Side-chain swaps in a nanobody against a DUF4286 protein

The target was a DUF4286 domain-containing protein from Acidobacteriota: MFCYEVRAAVEDRLRGDFEAYMLAKHIADVLETGCFVRARFESNEGYYATSYIATDKGEIDRYLEHYTEAMRDDFKVHFPVGIELSRTISEE

The starting nanobody, numbered sequentially rather than by an antibody scheme, was: QVQLQESGGGLVQAGGSLRLSCAASGNTSNINITGWYRQAPGKERELVASINSGGGTKYADSVKGRFTISRDNAKNTVYLQMNSLKPEDTAVYYCAAILRTDLNPRGLNVVLTRYWGQGTQVTVSS

Computed backbone of the complex, before any changes:
């Protein structure tokens, strides 16, 4: 299996709104693409981590090719500033 | 874990209507979103419609105005009413549910898992 992880460094003033948006809308929208079988959303010291699990690398590639632009556009509508994102792909 | 059973598929002439049903059993209280997907031969599976726990709905552009998703909580069943069907709607239709599990009530640690039904064939003849 493969993991697509997005880390978010969120300014303190935005944390409540960010958690609400992620749990009420964004993660479900990503799962609704059908590319991932599972997601985990967790807070750590200094950042949030969202881990999406795919059955193979090709599913992550499909997500990145077809869906990521729309998902990033929606994210930017809700959070134009104050959040820094980084992304990794790993095999599990 | 949840099990999903689709029904209501079949053969219909263009312009006709069908209603798909998705009955959920198991851990249904944790269902966050239920959706209908479809996959035509040689194409990727696409979201058709979804309904969240608060009743909010979402539709693919290709079905807006023709399809309606609804939910009967007493029956743990989600419906897709498909009107004005076109040959391009021909596909296997899949029900899917996304369940939310909070792993740590004091800290943020949430898992969301997608479960699929087995699918039901919809064929629209010209």
């Amino acid at each position: 299996m493969f993991c697509y992880e997005v880390r978010a460094a969120v300014e303190d003033r935005l944390r409540g709104d960010f958690e609400a948006y992620m749990l009420a809308k964004h993660i479900a929208d990503v799962l609704e693409t059908g590319c991932f079988v599972r997601a985990r959303f967790e807070s750590n010291e200094g950042y949030y981590a969202t881990s999406y699990i795919a059955t193979d690398k090709g599913e992550i590639d499909r997500y990145l090719e077809h869906y990521t632009e729309a998902m990033r556009d929606d994210f930017k509508v809700h959070f134009p500033v104050g959040i820094e994102l980084s992304r990794t792909i790993s095999e599990e | 874990q949840v099990q999903l059973q689709e029904s209501g598929g079949g053969l219909v002439q263009a312009g006709g209507s069908l209603r798909l049903s998705c009955a959920a059993s198991g851990n249904t209280s944790n269902i966050n979103i239920t959706g209908w997907y479809r996959q035509a031969p040689g194409k990727e599976r696409e979201l058709v419609a979804s309904i969240n726990s608060g009743g909010g709905t979402k539709y693919a552009d290709s079905v807006k105005g023709r399809f309606t998703i609804s939910r009967d909580n007493a029956k743990n069943t989600v419906y897709l009413q498909m009107n004005s069907l076109k040959p391009e709607d021909t596909a296997v239709y899949y029900c899917a549910a996304i369940l939310r599990t909070d792993l740590n009530p004091r800290g943020l640690n949430v898992v969301l898992t997608r479960y699929w039904g087995q699918g039901t064939q919809v064929t629209v003849s010209s």

Every structure and binding effect described here was predicted by computation, not measured.

The first variant changed binder valine 111 to glutamate, in the CDR3 loop, and predicted affinity held about level. Valine had rested against target Arg38 and Arg40. Glutamate formed a salt bridge with Arg40 while binder Thr113 took up the Arg38 contact, apparently an even trade. The starting design remained the incumbent, the best so far and the base for further swaps.

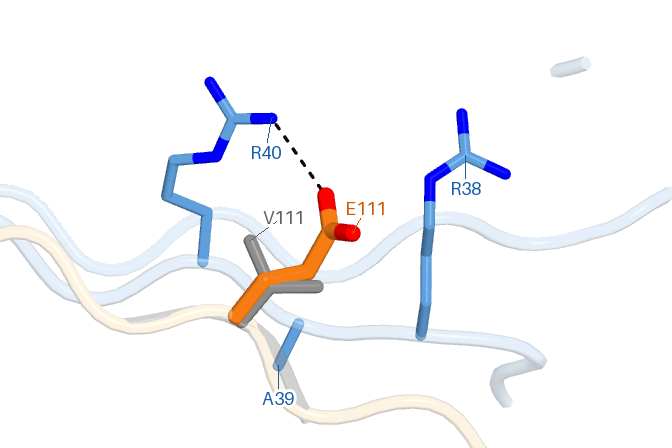
Valine 111 to glutamate, with the old side chain gray, the new one orange, and target Arg38, Ala39 and Arg40 blue. The close-ups each come from a single predicted structure, whose polar contacts are dashed; the text goes by what most predictions agree on, which may be fewer bonds.

Swapping CDR3 asparagine 109 to threonine lowered predicted affinity. Threonine lay against target Arg40 and Glu42 but lacked asparagine's hydrogen bond to Arg40. Binder Arg100 and Leu108 also lost contacts, so the cost may have been spread along the loop.

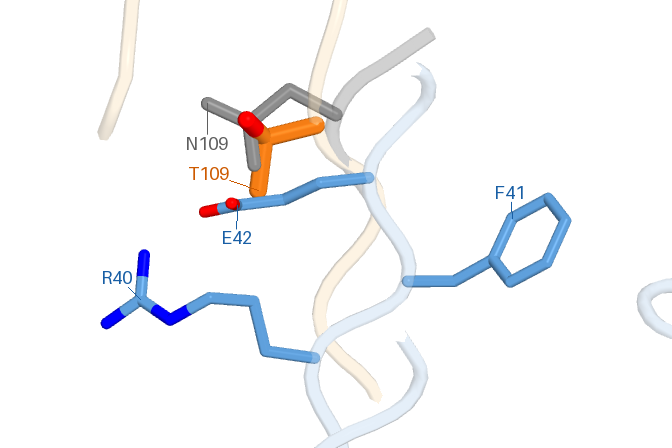
Asparagine 109 to threonine, beside target Arg40, Phe41 and Glu42.

With serine 29 to arginine in CDR1 and arginine 114 to leucine in CDR3, predicted affinity rose. Position 29 made no lasting target contact in either form. Leu114 gave up arginine's hydrogen bonds to the backbone of target Leu31, Gly34 and Phe36, but kept the backbone bond to Val37 and added nonpolar contact with it. That packing may have helped, though neither swap was tested alone. This variant became the incumbent.

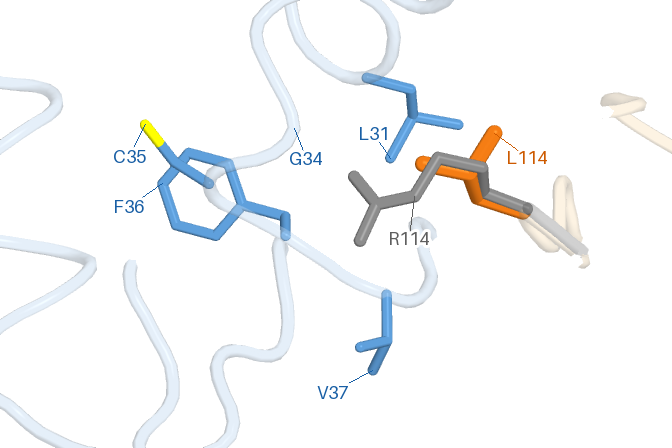
Arginine 114 to leucine, with target Leu31, Gly34, Phe36 and Val37.

The next variant combined serine 50 to tyrosine in CDR2 with leucine 108 to phenylalanine and valine 110 to isoleucine in CDR3. Predicted affinity fell sharply. Both CDR3 residues kept their backbone bonds, but Tyr50 lost serine's hydrogen bond to target Glu32. Although binder Thr34 gained one, salt bridges vanished from binder Lys58 to target Asp29 and Glu32, and from binder Glu44 to target Arg62. The bulky tyrosine may have disturbed this polar network.

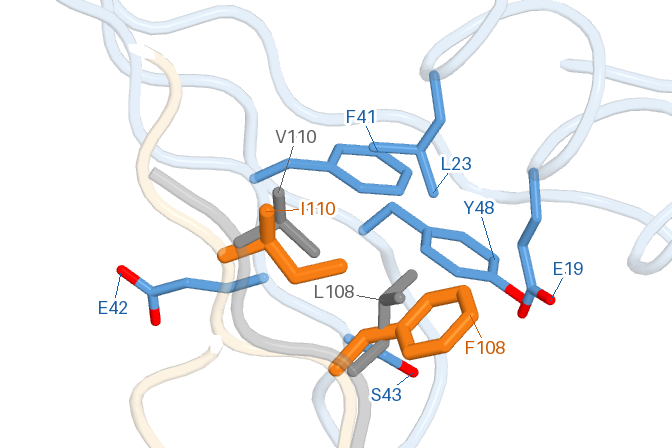
Leucine 108 to phenylalanine and valine 110 to isoleucine, near target Glu19, Leu23, Phe41 and Ser43.

Changing binder leucine 108 to isoleucine left predicted affinity essentially unchanged, and the incumbent stood. Isoleucine traded packing against target Ser43 and Tyr48 for Glu42, while keeping the Glu19 and Phe41 contacts and the backbone bond to Ser43. Exact side-chain shape seemed to matter little here.

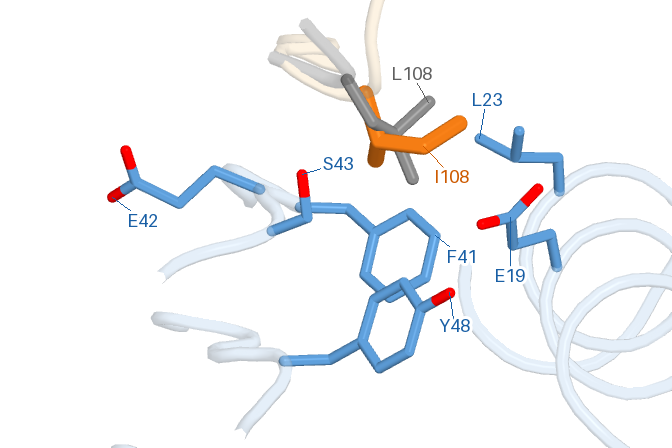
Leucine 108 to isoleucine, among target Glu19, Phe41, Glu42, Ser43 and Tyr48.

When CDR3 arginine 100 went to glycine, predicted affinity fell. Arginine had leaned on Leu23 in a target helix, whereas glycine made no stable contact. Lost packing or a floppier loop could have been responsible.

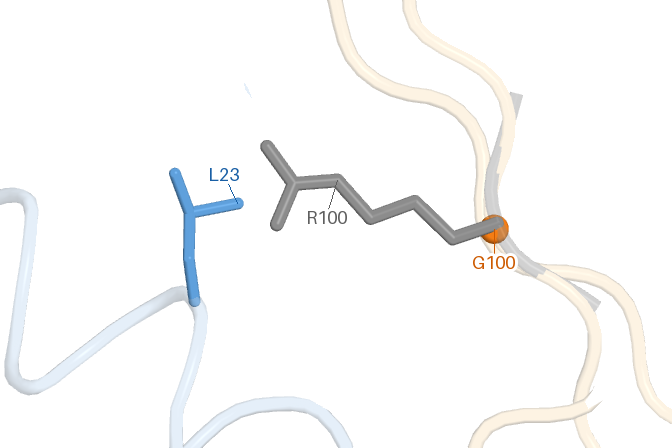
Arginine 100 to glycine, beside target Leu23.

Binder asparagine 109 to arginine made little difference to predicted affinity and was not kept. The hydrogen bond to target Arg40 gave way to packing, and a new salt bridge with target Glu42 plausibly compensated as threonine could not.

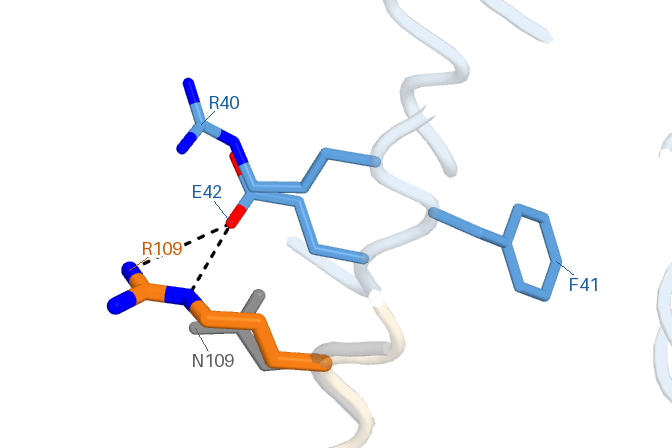
Asparagine 109 to arginine, with target Arg40, Phe41 and Glu42.

Lysine 58 to asparagine in CDR2 came with leucine 108 to isoleucine and leucine 112 to lysine in CDR3, and predicted affinity dropped steeply. The complex could not be modelled reliably, leaving only the old contacts as clues. The swap at 108 had been harmless alone. Asparagine, however, lacked the charge that had paired with target Asp29 and Glu32, and lysine brought a charge where Leu112 had met the nonpolar target Ile27.

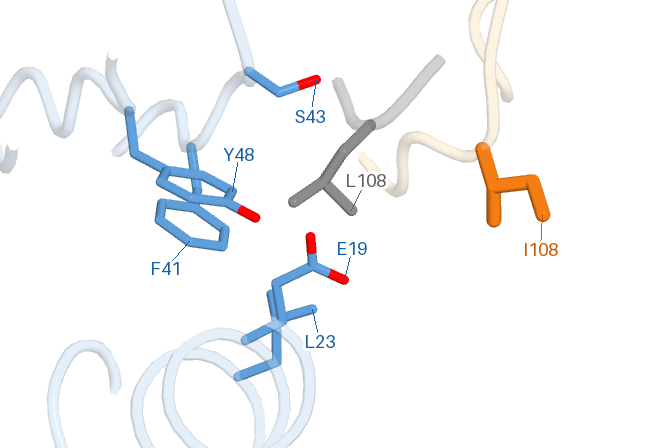
Leucine 108 to isoleucine, with the variant laid onto the earlier design's pose near target Glu19, Phe41 and Ser43.

Two CDR3 swaps, isoleucine 98 to threonine and leucine 103 to isoleucine, sent predicted affinity far down. Ile98 had sat against target Ala28 and Leu31, but the smaller, polar threonine only grazed Leu31. Salt bridges to target Glu32 and Arg62 also disappeared, as did binder Arg100's packing. Position 103 merely brushed target Arg40 either way, making 98 the likelier cause.

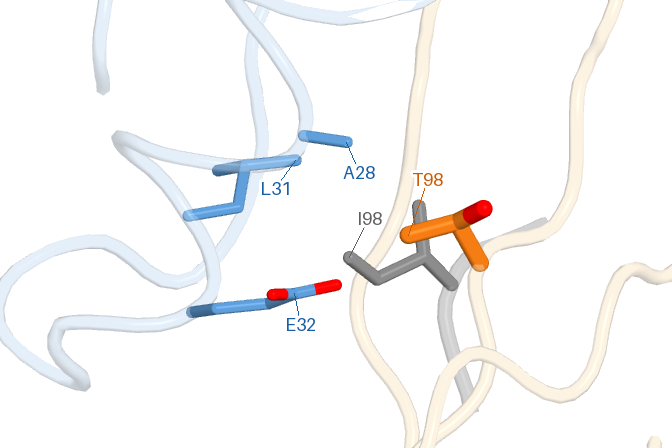
Isoleucine 98 to threonine, facing target Ala28, Leu31 and Glu32.

Trimming binder valine 111 to alanine reduced predicted affinity. Alanine lost valine's packing against target Arg38 and Arg40, and binder Asn109 lost its hydrogen bond. Binder Leu103 and Thr113 picked up contacts with those arginines, apparently too little to compensate. Since glutamate had been tolerated, reach seemed more important here than hydrophobicity.

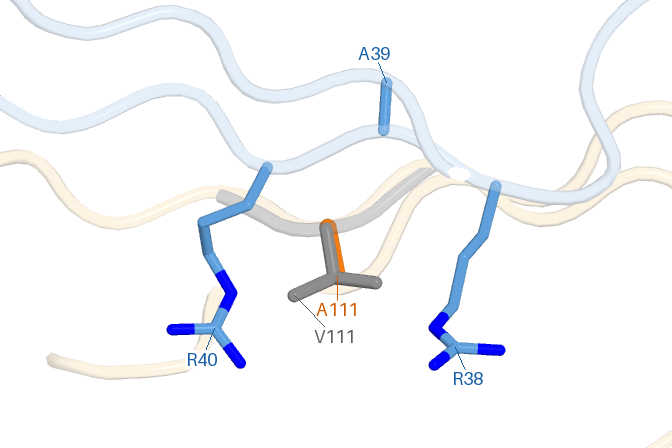
Valine 111 to alanine, beside target Arg38, Ala39 and Arg40.

Pairing isoleucine 33 to proline in CDR1 with valine 110 to alanine in CDR3 produced a large fall in predicted affinity. Ala110 kept the backbone bond to target Phe41 but no longer reached Leu23. Pro33 lost only faint contacts with target Ala28 and Glu32, though it might also have distorted CDR1. Either swap could have contributed.

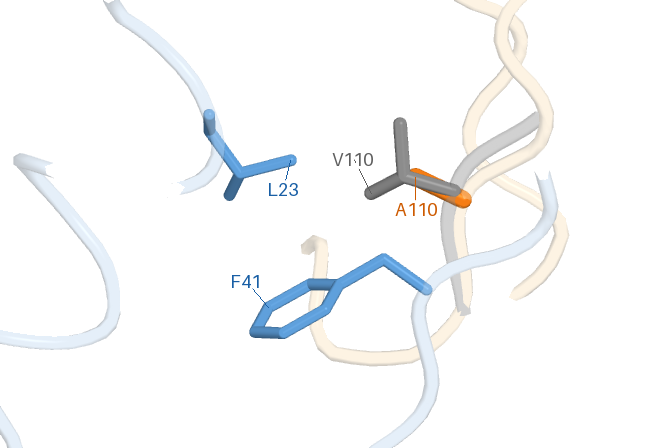
Valine 110 to alanine, with target Leu23 and Phe41.

After binder isoleucine 98 to glycine, predicted affinity fell heavily. Contact with target Ala28 and Leu31 was gone, and binder Arg100 no longer rested on target Leu23. This single swap supported the idea that a substantial nonpolar side chain at 98 braced CDR3 against the helix.

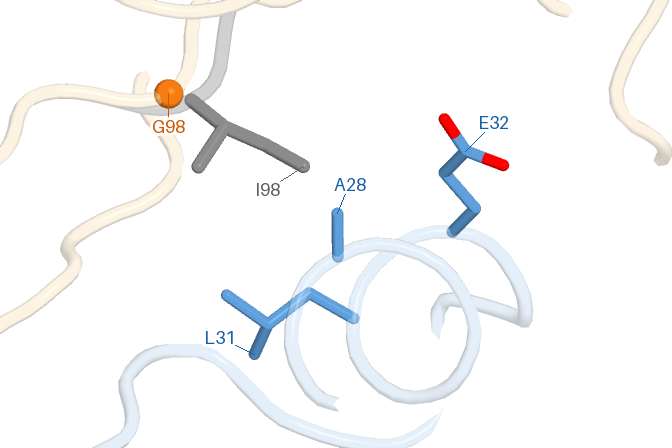
Isoleucine 98 to glycine, near target Ala28, Leu31 and Glu32.

Swapping binder leucine 112 to phenylalanine raised predicted affinity. Leucine's side chain had met only target Ile27, whereas the ring spanned Leu23, Ile27 and Leu31, with the backbone bond to Ala39 intact. It probably filled this hydrophobic patch more fully, and the variant became the incumbent.

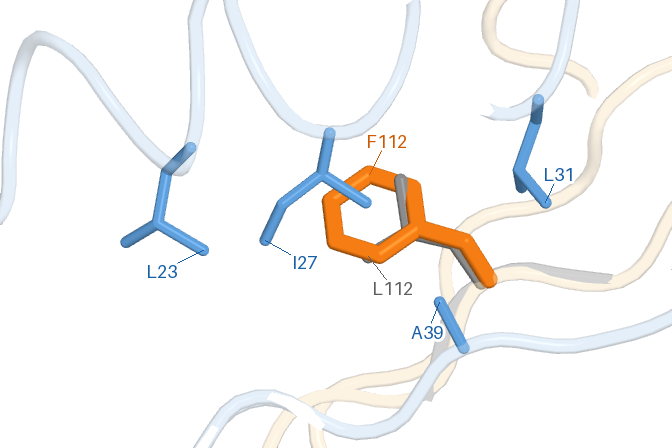
Leucine 112 to phenylalanine, among target Leu23, Ile27, Leu31 and Ala39.

Aspartate 102 to isoleucine, leucine 108 to proline and asparagine 109 to threonine were made together in CDR3, and predicted affinity climbed. Position 102 had no lasting target contact before or after. Pro108 lost packing against target Ser43 and Tyr48 but kept Glu19, Phe41 and the backbone bond to Ser43, to which binder Gly107 added a hydrogen bond. Thr109 lost the bond to target Arg40, and binder Arg100 loosened from target Leu23. Proline may have stiffened the loop favorably, but no swap could be credited alone. All three entered the incumbent, including the threonine that had earlier hurt by itself.

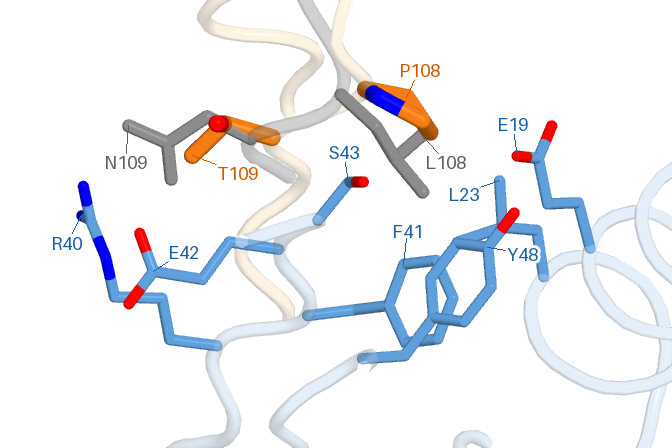
Leucine 108 to proline and asparagine 109 to threonine, with target Glu19, Arg40, Phe41, Glu42 and Ser43.

With asparagine 104 to aspartate, proline 105 to arginine and glycine 107 to histidine, predicted affinity hardly moved, so the incumbent stayed. CDR3 positions 104 and 105 never engaged the target steadily. His107 only skimmed target Ser43, suggesting that glycine's hydrogen bond there was dispensable.

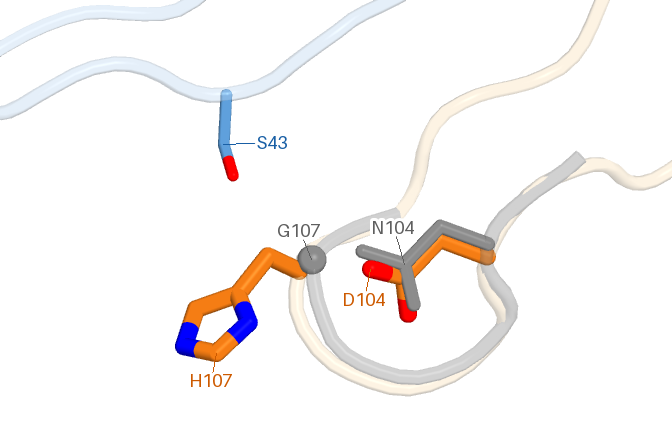
Glycine 107 to histidine and asparagine 104 to aspartate, shown with target Ser43.

Another variant carried binder isoleucine 33 to threonine, valine 110 to proline and leucine 114 to tyrosine. Predicted affinity plunged, and no dependable bound structure emerged. The old side chains had touched target Glu32, Leu23 and Val37, respectively. Proline lacks an amide hydrogen and could have broken the backbone pairing with target Phe41, though the other swaps may have shared the blame.

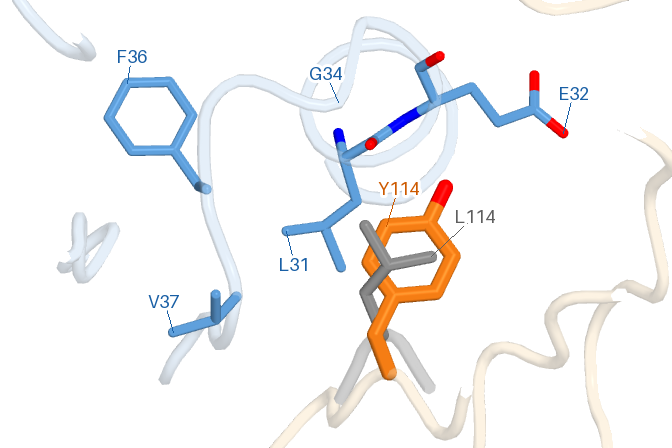
Leucine 114 to tyrosine, near target Leu31, Gly34, Phe36 and Val37.

Shrinking three CDR3 residues, arginine 100 to alanine, valine 110 to alanine and phenylalanine 112 to valine, made predicted affinity fall. Backbone bonds to target Phe41 and Ala39 survived, as did the Ile27 contact, but all three positions lost touch with Leu23, and binder Gly107 lost its hydrogen bond. New contacts from binder Ile102 to target Leu23 and binder Ile33 to target Ala28 apparently did not suffice.

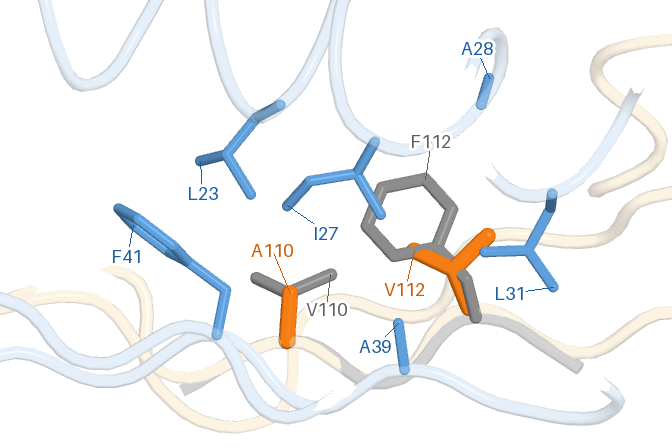
Phenylalanine 112 to valine and valine 110 to alanine, with target Leu23, Ile27, Ala39 and Phe41.

The best design overall carried serine 29 to arginine, aspartate 102 to isoleucine, leucine 108 to proline, asparagine 109 to threonine, leucine 112 to phenylalanine and arginine 114 to leucine. Its predicted affinity was far above the starting nanobody's, and its interface was modelled with confidence.

Its sequence was: QVQLQESGGGLVQAGGSLRLSCAASGNTRNINITGWYRQAPGKERELVASINSGGGTKYADSVKGRFTISRDNAKNTVYLQMNSLKPEDTAVYYCAAILRTILNPRGPTVVFTLYWGQGTQVTVSS

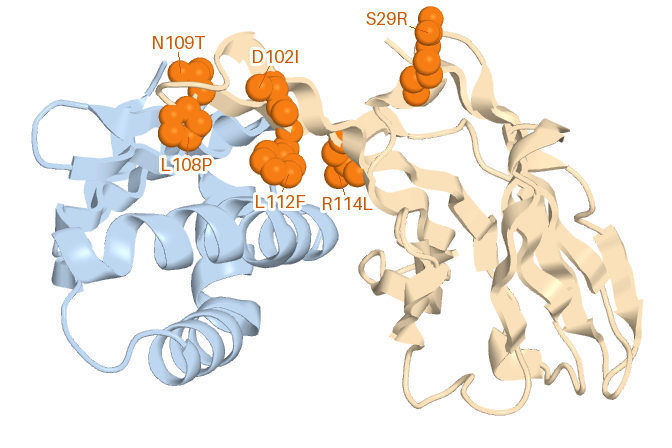
The whole final complex, with the target pale blue, the binder pale orange and side chains that differ from the start as orange spheres.

Against this target, the predictions favored a CDR3 that ran alongside a target strand, with binder positions 108, 110, 112 and 114 bonding backbone to backbone with target Ser43, Phe41, Ala39 and Val37. They also favored nonpolar cover for the neighboring target helix at Leu23, Ile27 and Leu31, supplied by binder Ile98, Val110 and Phe112. Single swaps gave direct support for isoleucine at 98 and the aromatic ring at 112, while proline at 108 and leucine at 114 succeeded only as parts of combinations. Position 111 needed enough side chain to reach the target's arginines.

The favored designs also kept a polar cluster, with binder Tyr37 and Ser50 hydrogen-bonded to target Glu32 and binder Lys58 paired with target Asp29 and Glu32. Binder positions 104, 105 and 107 tolerated change. The predictions argued against glycine at 98 or 100 and alanine at 111. Less certainly, because the swaps came in groups, they argued against bulk at 50, losing the charge at 58, threonine at 98, alanine or proline at 110, and a small or charged residue at 112.